The target is a glutaredoxin domain-containing protein from Verrucomicrobiota. The site where the nanobody binder sits spans two helical stretches and their neighbouring loops, mixing hydrophobic side chains with many acidic ones.

Target sequence: MNKPILYIKQGCPWCVEALAYFEQKQLQLNVVDVRTDPSKMNDLLEVSGQSKTPTLKNGDFVVADFDLEEFEEALSQNPIEAKKLGF

Starting nanobody sequence: QVQLQESGGGLVQPGGSLRLSCAASGGNFSLSEMSWVRQAPGEGREWVSSIFWLSGSTFYADSVKGRFTIARDNVKNTLYLLMDSLKSDDTAVYYCAKGKKSYGGVEDRHWGQGTQVTVSS

Folding the sequences together gives this model.
């Protein structure tokens, strides 16, 4: 599938904030909760090299352990990836 | 540049109420975590409450749960702390702060100058 993946941990305040932001932007996501499933945590480790959330993956583009200001900065530095996400 | 200005402190009797305000300017706060932190004389700083501006999600230290309410006004770009059932232990300078998430935690907050709250019988 070509939906971006958002890795979260249930109860993470920054993840709640990120989900609200992406809903407001009308970005459809595959949301993956890594808190209780070791295979999903292993996937996050492989794609980003770290275990913190929220982390977004879209193809080869990864923004790890972000707040929303950091996420928007990453998009500003990667305009092609921003366009793929619909930004 | 980010500017935070606290107001609304004062002298109050135990059991009383105060409403603190924090006027925020010089930046974009719509994606921010905003918080109240207090410092009593001779003590370190103690986190009191946070709100995530976009979602409106709120969080409280155990010492203030059920007595304090954090809120924000998107139009006025203003953070509030409603303090009820005040106790002498609440005496402190109260600061508002803008946080950021970084790898390994919350760091590099912008701080206001603080407003004094004194609860005395």
């Amino acid at each position: 599938m070509n939906k971006p993946i958002l890795y979260i941990k249930q109860g993470c305040p920054w993840c709640v904030e990120a989900l609200a932001y992406f809903e407001q932007k009308q970005l459809q996501l595959n949301v993956v909760d890594v808190r209780t499933d070791p295979s999903k945590m292993n996937d996050l480790l492989e794609v980003s090299g770290q275990s913190k959330t929220p982390t977004l993956k879209n193809g080869d583009f990864v923004v790890a352990d972000f707040d929303l200001e950091e996420f928007e900065e990453a998009l500003s530095q990667n305009p092609i990836e921003a366009k793929k996400l619909g930004f | 540049q980010v500017q935070l200005q606290e107001s609304g402190g004062g002298l109050v009797q135990p059991g009383g109420s105060l409403r603190l305000s924090c006027a925020a300017s010089g930046g974009n706060f719509s994606l921010s975590e905003m918080s109240w932190v207090r410092q009593a004389p001779g003590e370190g700083r103690e986190w009191v409450s946070s709100i995530f501006w976009l979602s409106g999600s709120t969080f409280y230290a155990d010492s203030v749960k059920g007595r304090f309410t954090i809120a924000r006004d998107n139009v006025k770009n203003t953070l509030y702390l409603l303090m009820d059932s005040l106790k002498s232990d609440d005496t402190a300078v109260y600061y508002c702060a803008k946080g950021k998430k970084s790898y390994g935690g919350v760091e590099d907050r912008h701080w206001g100058q603080g407003t004094q709250v004194t609860v005395s019988s």

None of these nanobodies has been made or assayed; all structures and outcomes are computed. Numbering runs sequentially along each chain and follows no antibody scheme. Every substitution is in the binder, and each step is compared with the baseline, the best design up to that point.

## Step 1: Phe52Pro/Gly104Met

In the binder's CDR2, Phe52 rests against the target's Pro13, Trp14 and Glu17, while Gly104 in CDR3 makes no lasting contact. Predicted affinity falls sharply. The variant cannot be placed reliably on the target, so its contacts are unknown. Proline probably covers too little of the patch and may distort the loop, though the methionine could also contribute.

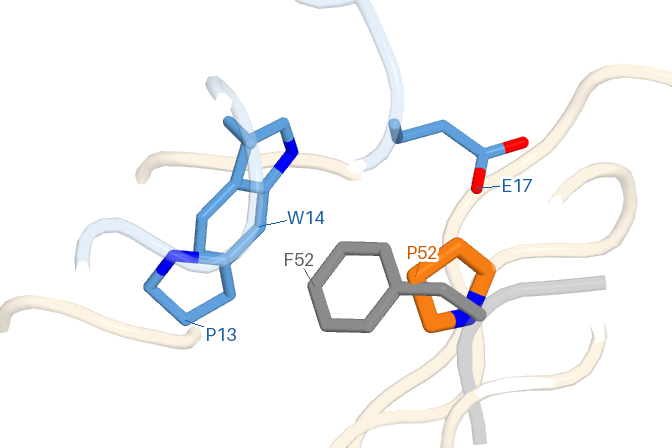
Phe52Pro, with the old side chain in gray, the new one in orange, and target Pro13, Trp14 and Glu17 in blue. Throughout, dashed lines are the polar contacts of just the one model drawn; the text goes by what most predictions agree on, which may be fewer bonds.

## Step 2: Ser32Gly/Phe52Arg/Phe59Met

Phe52 changes again, along with Ser32, which grazes target Glu69, and Phe59, which lies against target Pro13. The combination is expected to hurt badly, and no dependable binding geometry emerges. Losing both aromatic rings around Pro13, one of them to a charged group, plausibly breaks up a hydrophobic contact.

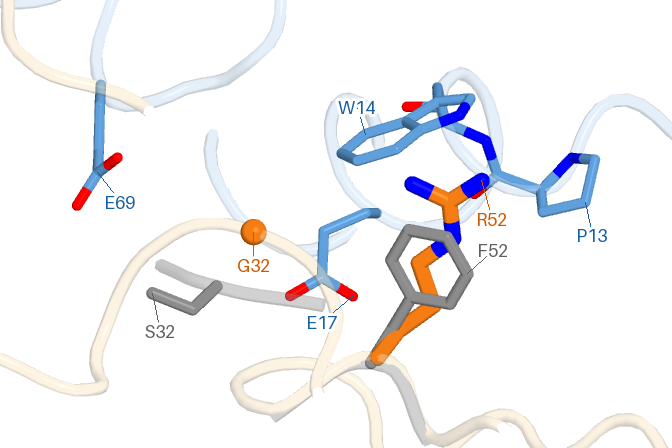
Phe52Arg and Ser32Gly, overlaid on the baseline pose, with target Pro13, Trp14, Glu17 and Glu69.

## Step 3: Phe52Met/Tyr103Arg

Methionine replaces Phe52, and arginine replaces Tyr103, which leans on the target's Lys52 and Asp65. Predicted affinity is essentially unchanged, so the starting design remains the baseline. Met52 keeps the phenylalanine's partners, while Arg103 forms salt bridges with target Asp65 and Glu70 and hydrogen-bonds to the Asp65 backbone. A large nonpolar side chain may suffice at binder position 52, although the two substitutions could be offsetting each other.

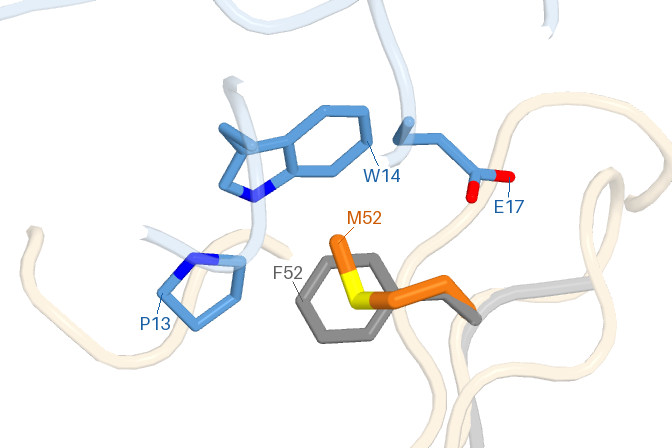
Phe52Met beside target Pro13, Trp14 and Glu17.

## Step 4: Leu54Val/Val106Ile

Leu54 sits against the target's helical Glu17, Ala20 and Tyr21, with its backbone hydrogen-bonded to Glu17. Val106 has no regular partner. Predicted affinity rises, and this variant becomes the baseline.

Val54 keeps those contacts and adds target Leu68, while Ile106 stays unengaged. Elsewhere, binder Leu31 reaches target Glu69, and the backbone of binder Trp53 bonds to Glu17. The compact valine may let CDR2 settle more snugly against the helix, but an indirect effect of isoleucine cannot be excluded.

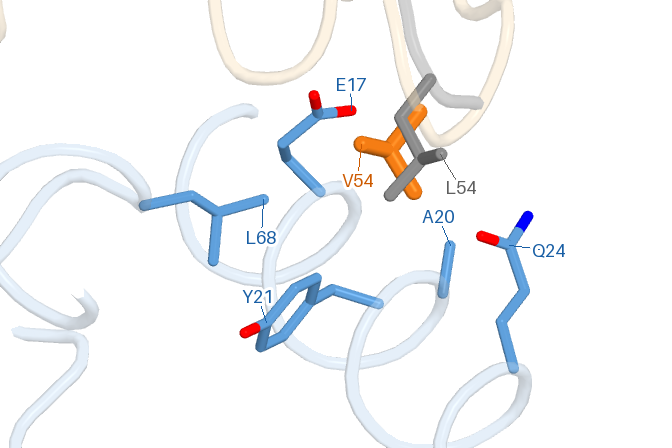
Leu54Val with target Glu17, Ala20, Tyr21, Gln24 and Leu68.

## Step 5: Leu31Glu/Ser102Leu

Leu31 in CDR1 nestles among the target's Tyr21, Leu68, Glu69 and Glu72, and Ser102 hydrogen-bonds to target Glu70. A steep fall in predicted affinity follows, with no trustworthy model of the complex. A carboxylate at position 31 would likely be repelled by the nearby glutamates, and leucine lacks the hydroxyl that serine offers for hydrogen bonding.

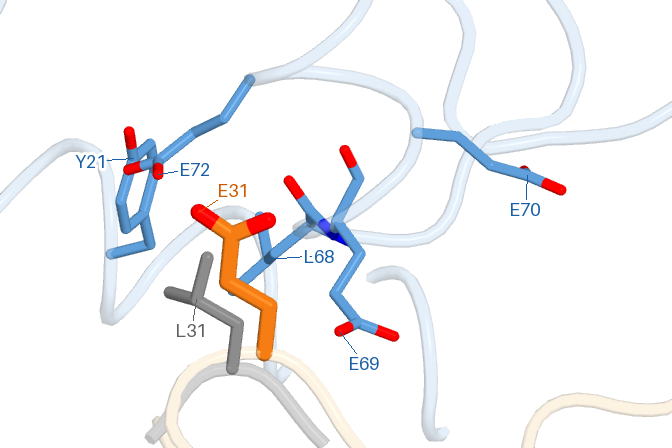
Leu31Glu, overlaid on the baseline pose, with target Tyr21, Leu68, Glu69, Glu70 and Glu72.

## Step 6: Phe52His/Phe59Tyr/Ser102His

Both phenylalanines around target Pro13 become more polar rings, and Ser102, the partner of target Glu70, becomes histidine. Together they are expected to hurt severely. The binder's position is too uncertain to read contacts from. One possibility is that polar rings lose favourable contact with water when buried against proline and tryptophan, and get little in return.

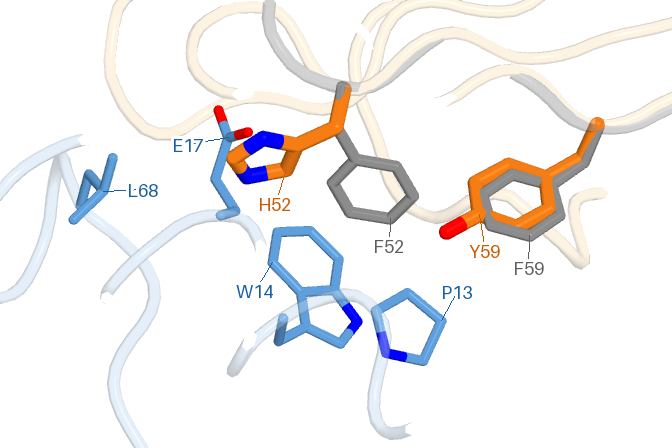
Phe52His and Phe59Tyr, overlaid on the baseline pose, with target Pro13, Trp14, Glu17 and Leu68.

## Step 7: Trp53Gln/Val54Leu/Lys98Arg

Trp53 and Val54 hold target Glu17 through their backbones, Val54 also fills the space by Ala20, Tyr21 and Leu68, and Lys98 pairs with target Glu69. Predicted affinity falls. All the new residues preserve these interactions, while Glu69 loses its contact with binder Leu31 and gains a bond to the backbone of binder Asn28. Such similar contacts do not explain the decline.

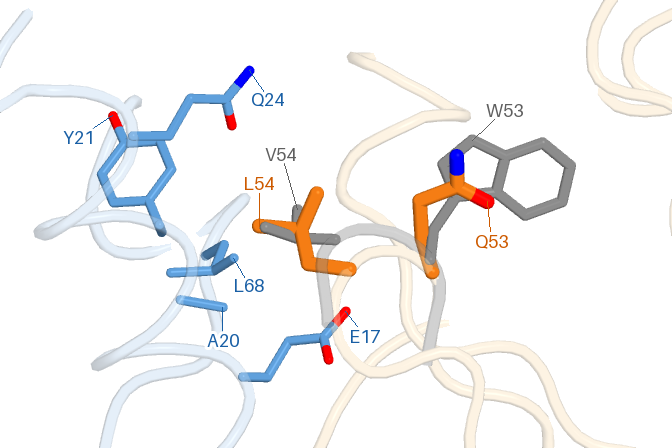
Val54Leu and Trp53Gln with target Glu17, Ala20, Tyr21, Gln24 and Leu68.

## Step 8: Ser32Arg/Trp53Arg/Ser55Ala

Ser32 only brushes the target's Glu17 and Glu69. Trp53 bonds to Glu17 through its backbone, and Ser55 does so through both backbone and hydroxyl while touching target Val16. This set is expected to hurt greatly.

Arg32 gains a salt bridge to Glu69, but Arg53 loses its backbone bond and Ala55 has no hydroxyl. Binder Leu31 also lets go of target Tyr21, Leu68 and Glu72. The new charge pair apparently cannot repay the lost hydrogen bonds and packing.

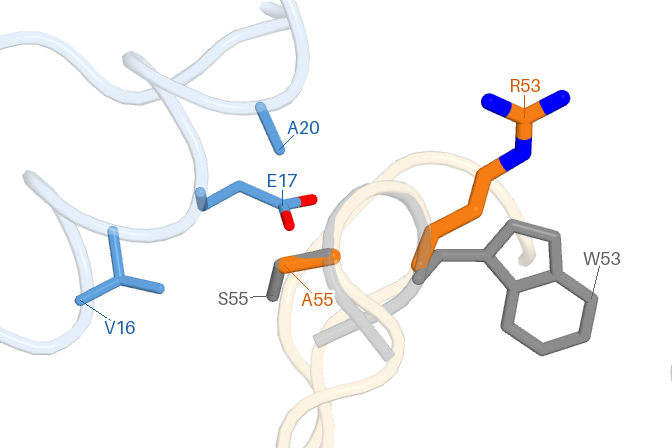
Ser55Ala and Trp53Arg with target Val16, Glu17 and Ala20.

## Step 9: Leu31Asn/Lys98Ala

Leu31 covers the patch around target Tyr21 and Leu68, and Lys98 supplies a salt bridge to target Glu69. Predicted affinity drops far below the baseline, and the modelling settles on no convincing arrangement. Asparagine probably suits the hydrophobic patch poorly and alanine cannot pair with an acid, but their shares of the loss are inseparable.

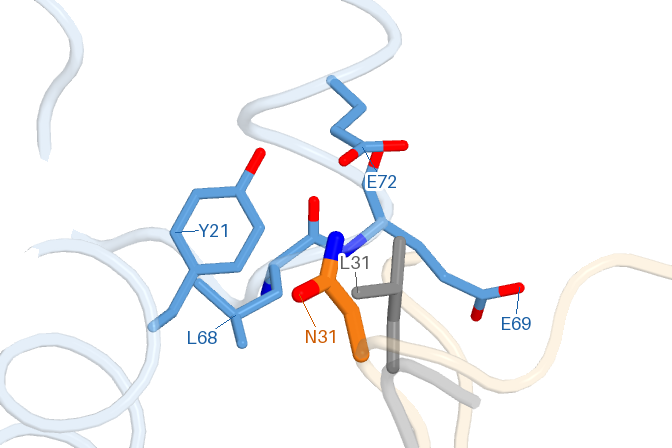
Leu31Asn, overlaid on the baseline pose, with target Tyr21, Leu68, Glu69 and Glu72.

## Step 10: Glu33Leu/Trp53Gly

Glu33 lies against target Trp14, while Trp53 engages target Glu17 only through its backbone. The pair is expected to help, and both substitutions are carried forward.

Leu33 still meets Trp14, and Gly53 retains the backbone bond. Binder Ser32 and the Asn28 backbone now hydrogen-bond to target Glu69, and binder Lys100 touches target Glu70. Leucine likely suits the indole ring better and removes a negative charge facing an acidic site. The binder's tryptophan side chain appears dispensable, though either substitution could drive the gain.

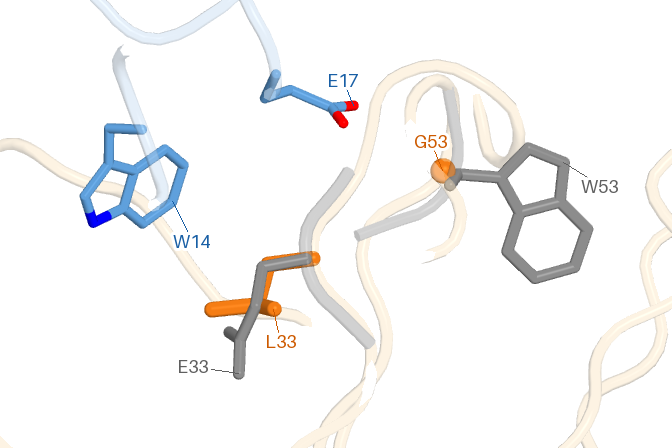
Glu33Leu and Trp53Gly with target Trp14 and Glu17.

## Step 11: Leu33Asn/Phe59Trp

Leu33 and Phe59 rest on the target's Trp14 and Pro13, respectively. Replacing them makes predicted affinity fall steeply. Asn33 and Trp59 keep the same partners, but binder Ser32 loses its bond to target Glu69, and binder Ser55 leaves target Val16. An amide may be a poor match for the indole, and the larger ring at position 59 may nudge CDR2 out of place.

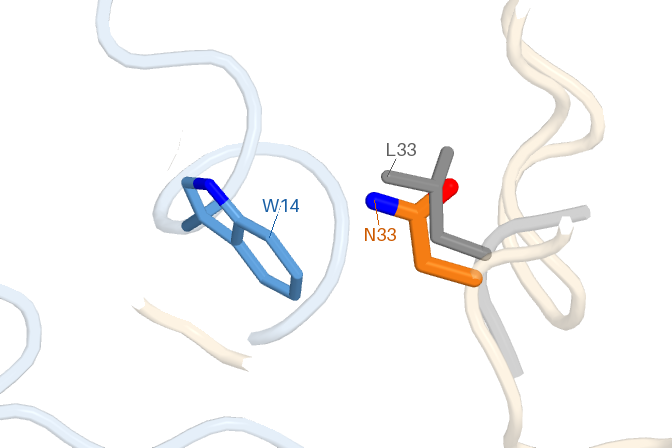
Leu33Asn beside target Trp14.

## Step 12: Asn28His/Leu31His/Lys101Met

The Asn28 backbone bonds to target Glu69, and Leu31 occupies the patch at target Tyr21 and Leu68. Lys101 lies along the target's Trp14, Pro54 and Asp67, forms a salt bridge with Asp65, and hydrogen-bonds to the Thr53 backbone, while its own backbone bonds to Asp67. These substitutions are expected to hurt heavily.

Met101 holds no stable contact, and His28 scarcely reaches Glu69. His31 touches Leu68 and bonds to target Glu72 but leaves Tyr21. Binder Lys100 picks up target Trp14 and Asp67 and a salt bridge to Glu70, evidently without compensating. Losing the charged tip of Lys101 is a likely major cause.

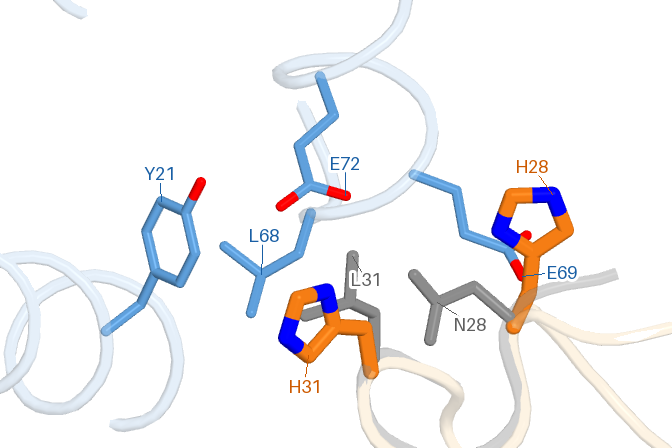
Leu31His and Asn28His with target Tyr21, Leu68, Glu69 and Glu72.

## Step 13: Leu33Val/Lys100Arg/Tyr103Asp

Leu33 touches target Trp14 and Lys100 touches target Glu70, while Tyr103 has no consistent contact in this baseline. Predicted affinity rises, and all three substitutions enter the baseline.

Val33 stays on Trp14. Arg100 forms salt bridges with the target's Asp67, Glu69 and Glu70, and Asp103 forms one with target Lys52. Binder Ile106 and the Gly105 backbone also engage Trp14, although binder Asn28 and Ser32 lose their bonds to Glu69. Better charge matching is a plausible reason, since arginine's broad guanidinium group can span neighbouring acids while aspartate faces a lysine.

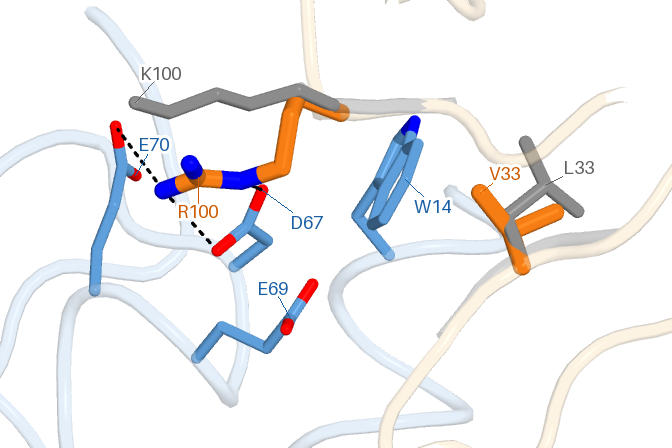
Lys100Arg and Leu33Val with target Trp14, Asp67, Glu69 and Glu70.

## Step 14: Val54Thr/Ile106Val

Val54 contacts the target's Glu17, Ala20, Tyr21 and Leu68, and Ile106 now rests on target Trp14. These conservative changes are expected to hurt. Thr54 adds a side-chain hydrogen bond to Glu17 but loses Leu68, and Val106 only skims Trp14. Binder Leu31 regains target Glu69. The lost nonpolar contact seems to outweigh the extra hydrogen bond.

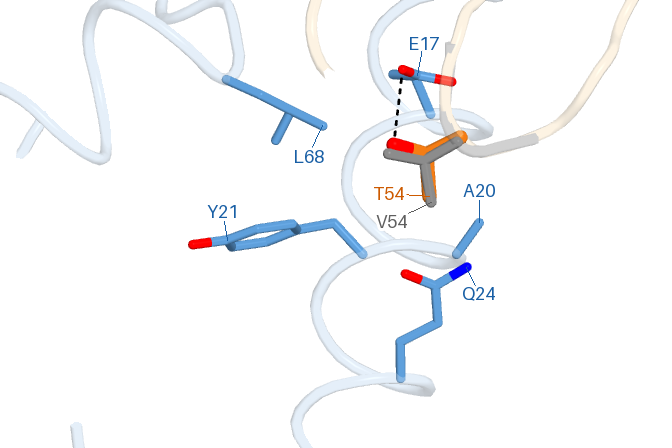
Val54Thr with target Glu17, Ala20, Tyr21, Gln24 and Leu68.

## Step 15: Val33Pro/Val54Leu

Val33 meets target Trp14, and Val54 sits by target Ala20 and its neighbours. With both replaced, predicted affinity falls. Pro33 keeps Trp14, Leu54 keeps everything except Ala20, and binder Ser32 regains its bond to target Glu69. Proline may strain the backbone, or leucine may fit less neatly. The latter agrees with steps 4 and 7, though none of these comparisons isolates position 54.

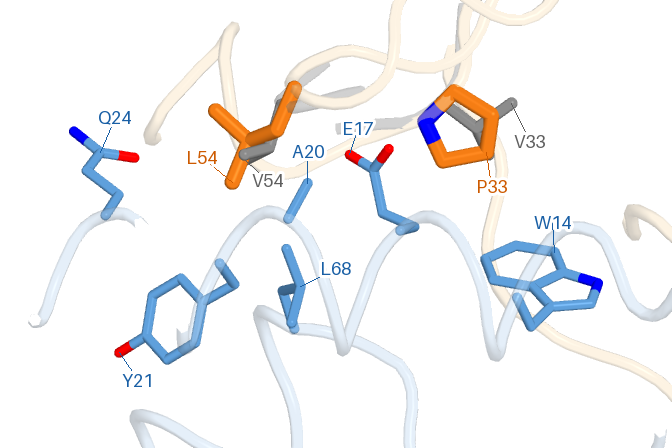
Val54Leu and Val33Pro with target Trp14, Glu17, Ala20, Tyr21, Gln24 and Leu68.

## Step 16: Ser55Gly/Gly99Ala/Arg100Val

Ser55 touches target Val16 and bonds to Glu17, Gly99 grazes target Glu69, and Arg100 bridges the target's Asp67, Glu69 and Glu70. The fall in predicted affinity is large. Gly55 keeps only its backbone bond, Ala99 finds no partner, and Val100 makes just glancing contact with target Trp14 and Asp67. Stripping polar interactions from two loops at once probably accounts for the loss.

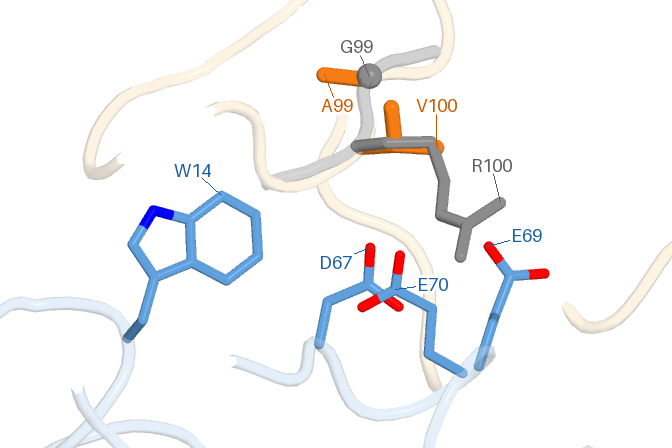
Arg100Val and Gly99Ala with target Trp14, Asp67, Glu69 and Glu70.

## Step 17: Asn28Lys/Val54Ala/Arg100Asn

Asn28 lightly touches target Glu69 and Glu72, Val54 fills the space by target Ala20 and Tyr21, and Arg100 holds the acidic cluster. The trio is expected to hurt severely and yields no reliable bound structure. Alanine may be too small for its space, and neutral asparagine cannot form salt bridges. A positive charge added at position 28 does not appear to make up for this.

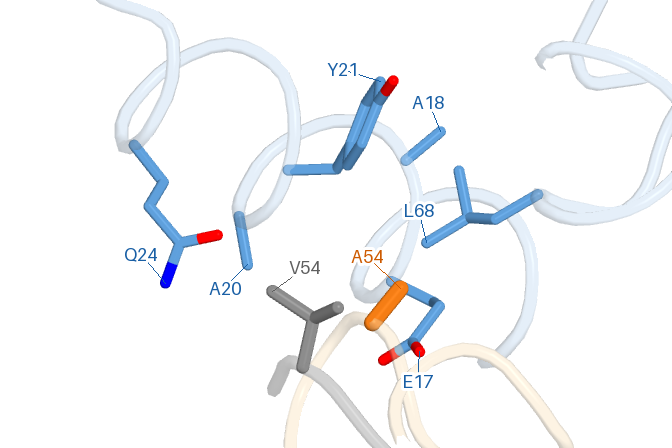
Val54Ala, overlaid on the baseline pose, with target Glu17, Ala18, Ala20, Tyr21, Gln24 and Leu68.

## Step 18: Phe52Lys/Arg100His/Lys101Ile

Phe52 covers target Pro13 and Trp14, while Arg100 and Lys101 between them pair with the target's Asp65, Asp67, Glu69 and Glu70. Predicted affinity plunges, and the binder's placement is unresolved. The likely problem is a double mismatch, with charge added at a hydrophobic patch and removed where the target is acidic.

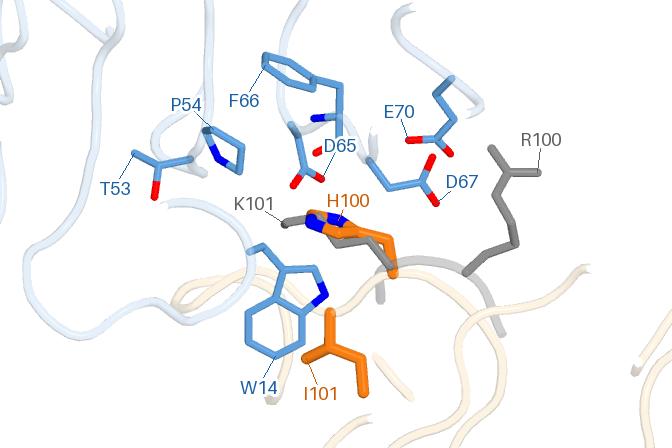
Arg100His and Lys101Ile, overlaid on the baseline pose, with target Trp14, Thr53, Pro54, Asp65, Phe66, Asp67 and Glu70.

## The resulting design

The best design is the one from step 13, with predicted affinity far above that of the starting nanobody. Relative to the start, it carries Glu33Val/Trp53Gly/Leu54Val/Lys100Arg/Tyr103Asp/Val106Ile.

Final sequence: QVQLQESGGGLVQPGGSLRLSCAASGGNFSLSVMSWVRQAPGEGREWVSSIFGVSGSTFYADSVKGRFTIARDNVKNTLYLLMDSLKSDDTAVYYCAKGRKSDGGIEDRHWGQGTQVTVSS

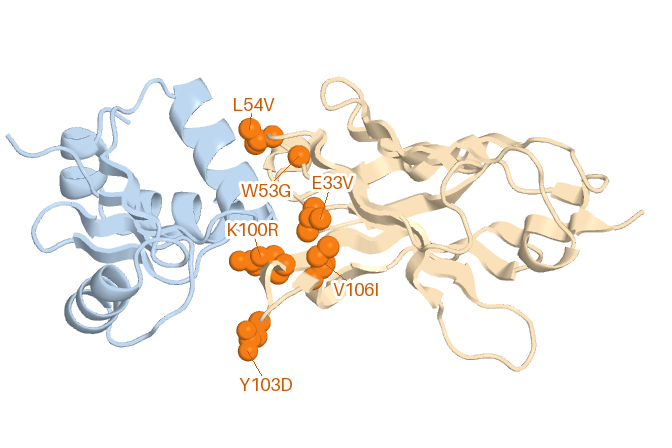
The whole final complex, with the target in pale blue, the binder in pale orange, and side chains that differ from the start as orange spheres.

## What this target wants from a binder

Because the substitutions come in groups, preferences at single positions are inferences. The predictions favour nonpolar side chains over the target's hydrophobic patches. The binder's Phe52 and Phe59 cover target Pro13, with methionine a possible alternative at 52, and Val33 and Ile106 join Phe52 against target Trp14. Leu31 and a compact Val54 suit the surface around target Tyr21 and Leu68.

They also favour a CDR2 that grips target Glu17 through the backbone of positions 53 to 55 and the hydroxyl of Ser55, with no need for a side chain at 53. In CDR3, they reward well-placed charges: Lys98, Arg100 and Lys101 facing the target's acidic stretch from Asp65 to Glu70, and Asp103 facing target Lys52.

The predictions argue against polar or charged side chains at binder positions 31, 33 and 52, proline at 33 or 52, and a larger, smaller or more polar replacement for Val54. They likewise disfavour removing the Ser55 hydroxyl or the positive charges of CDR3. An added hydrogen bond or salt bridge is not expected to help when it comes at the cost of established hydrophobic packing.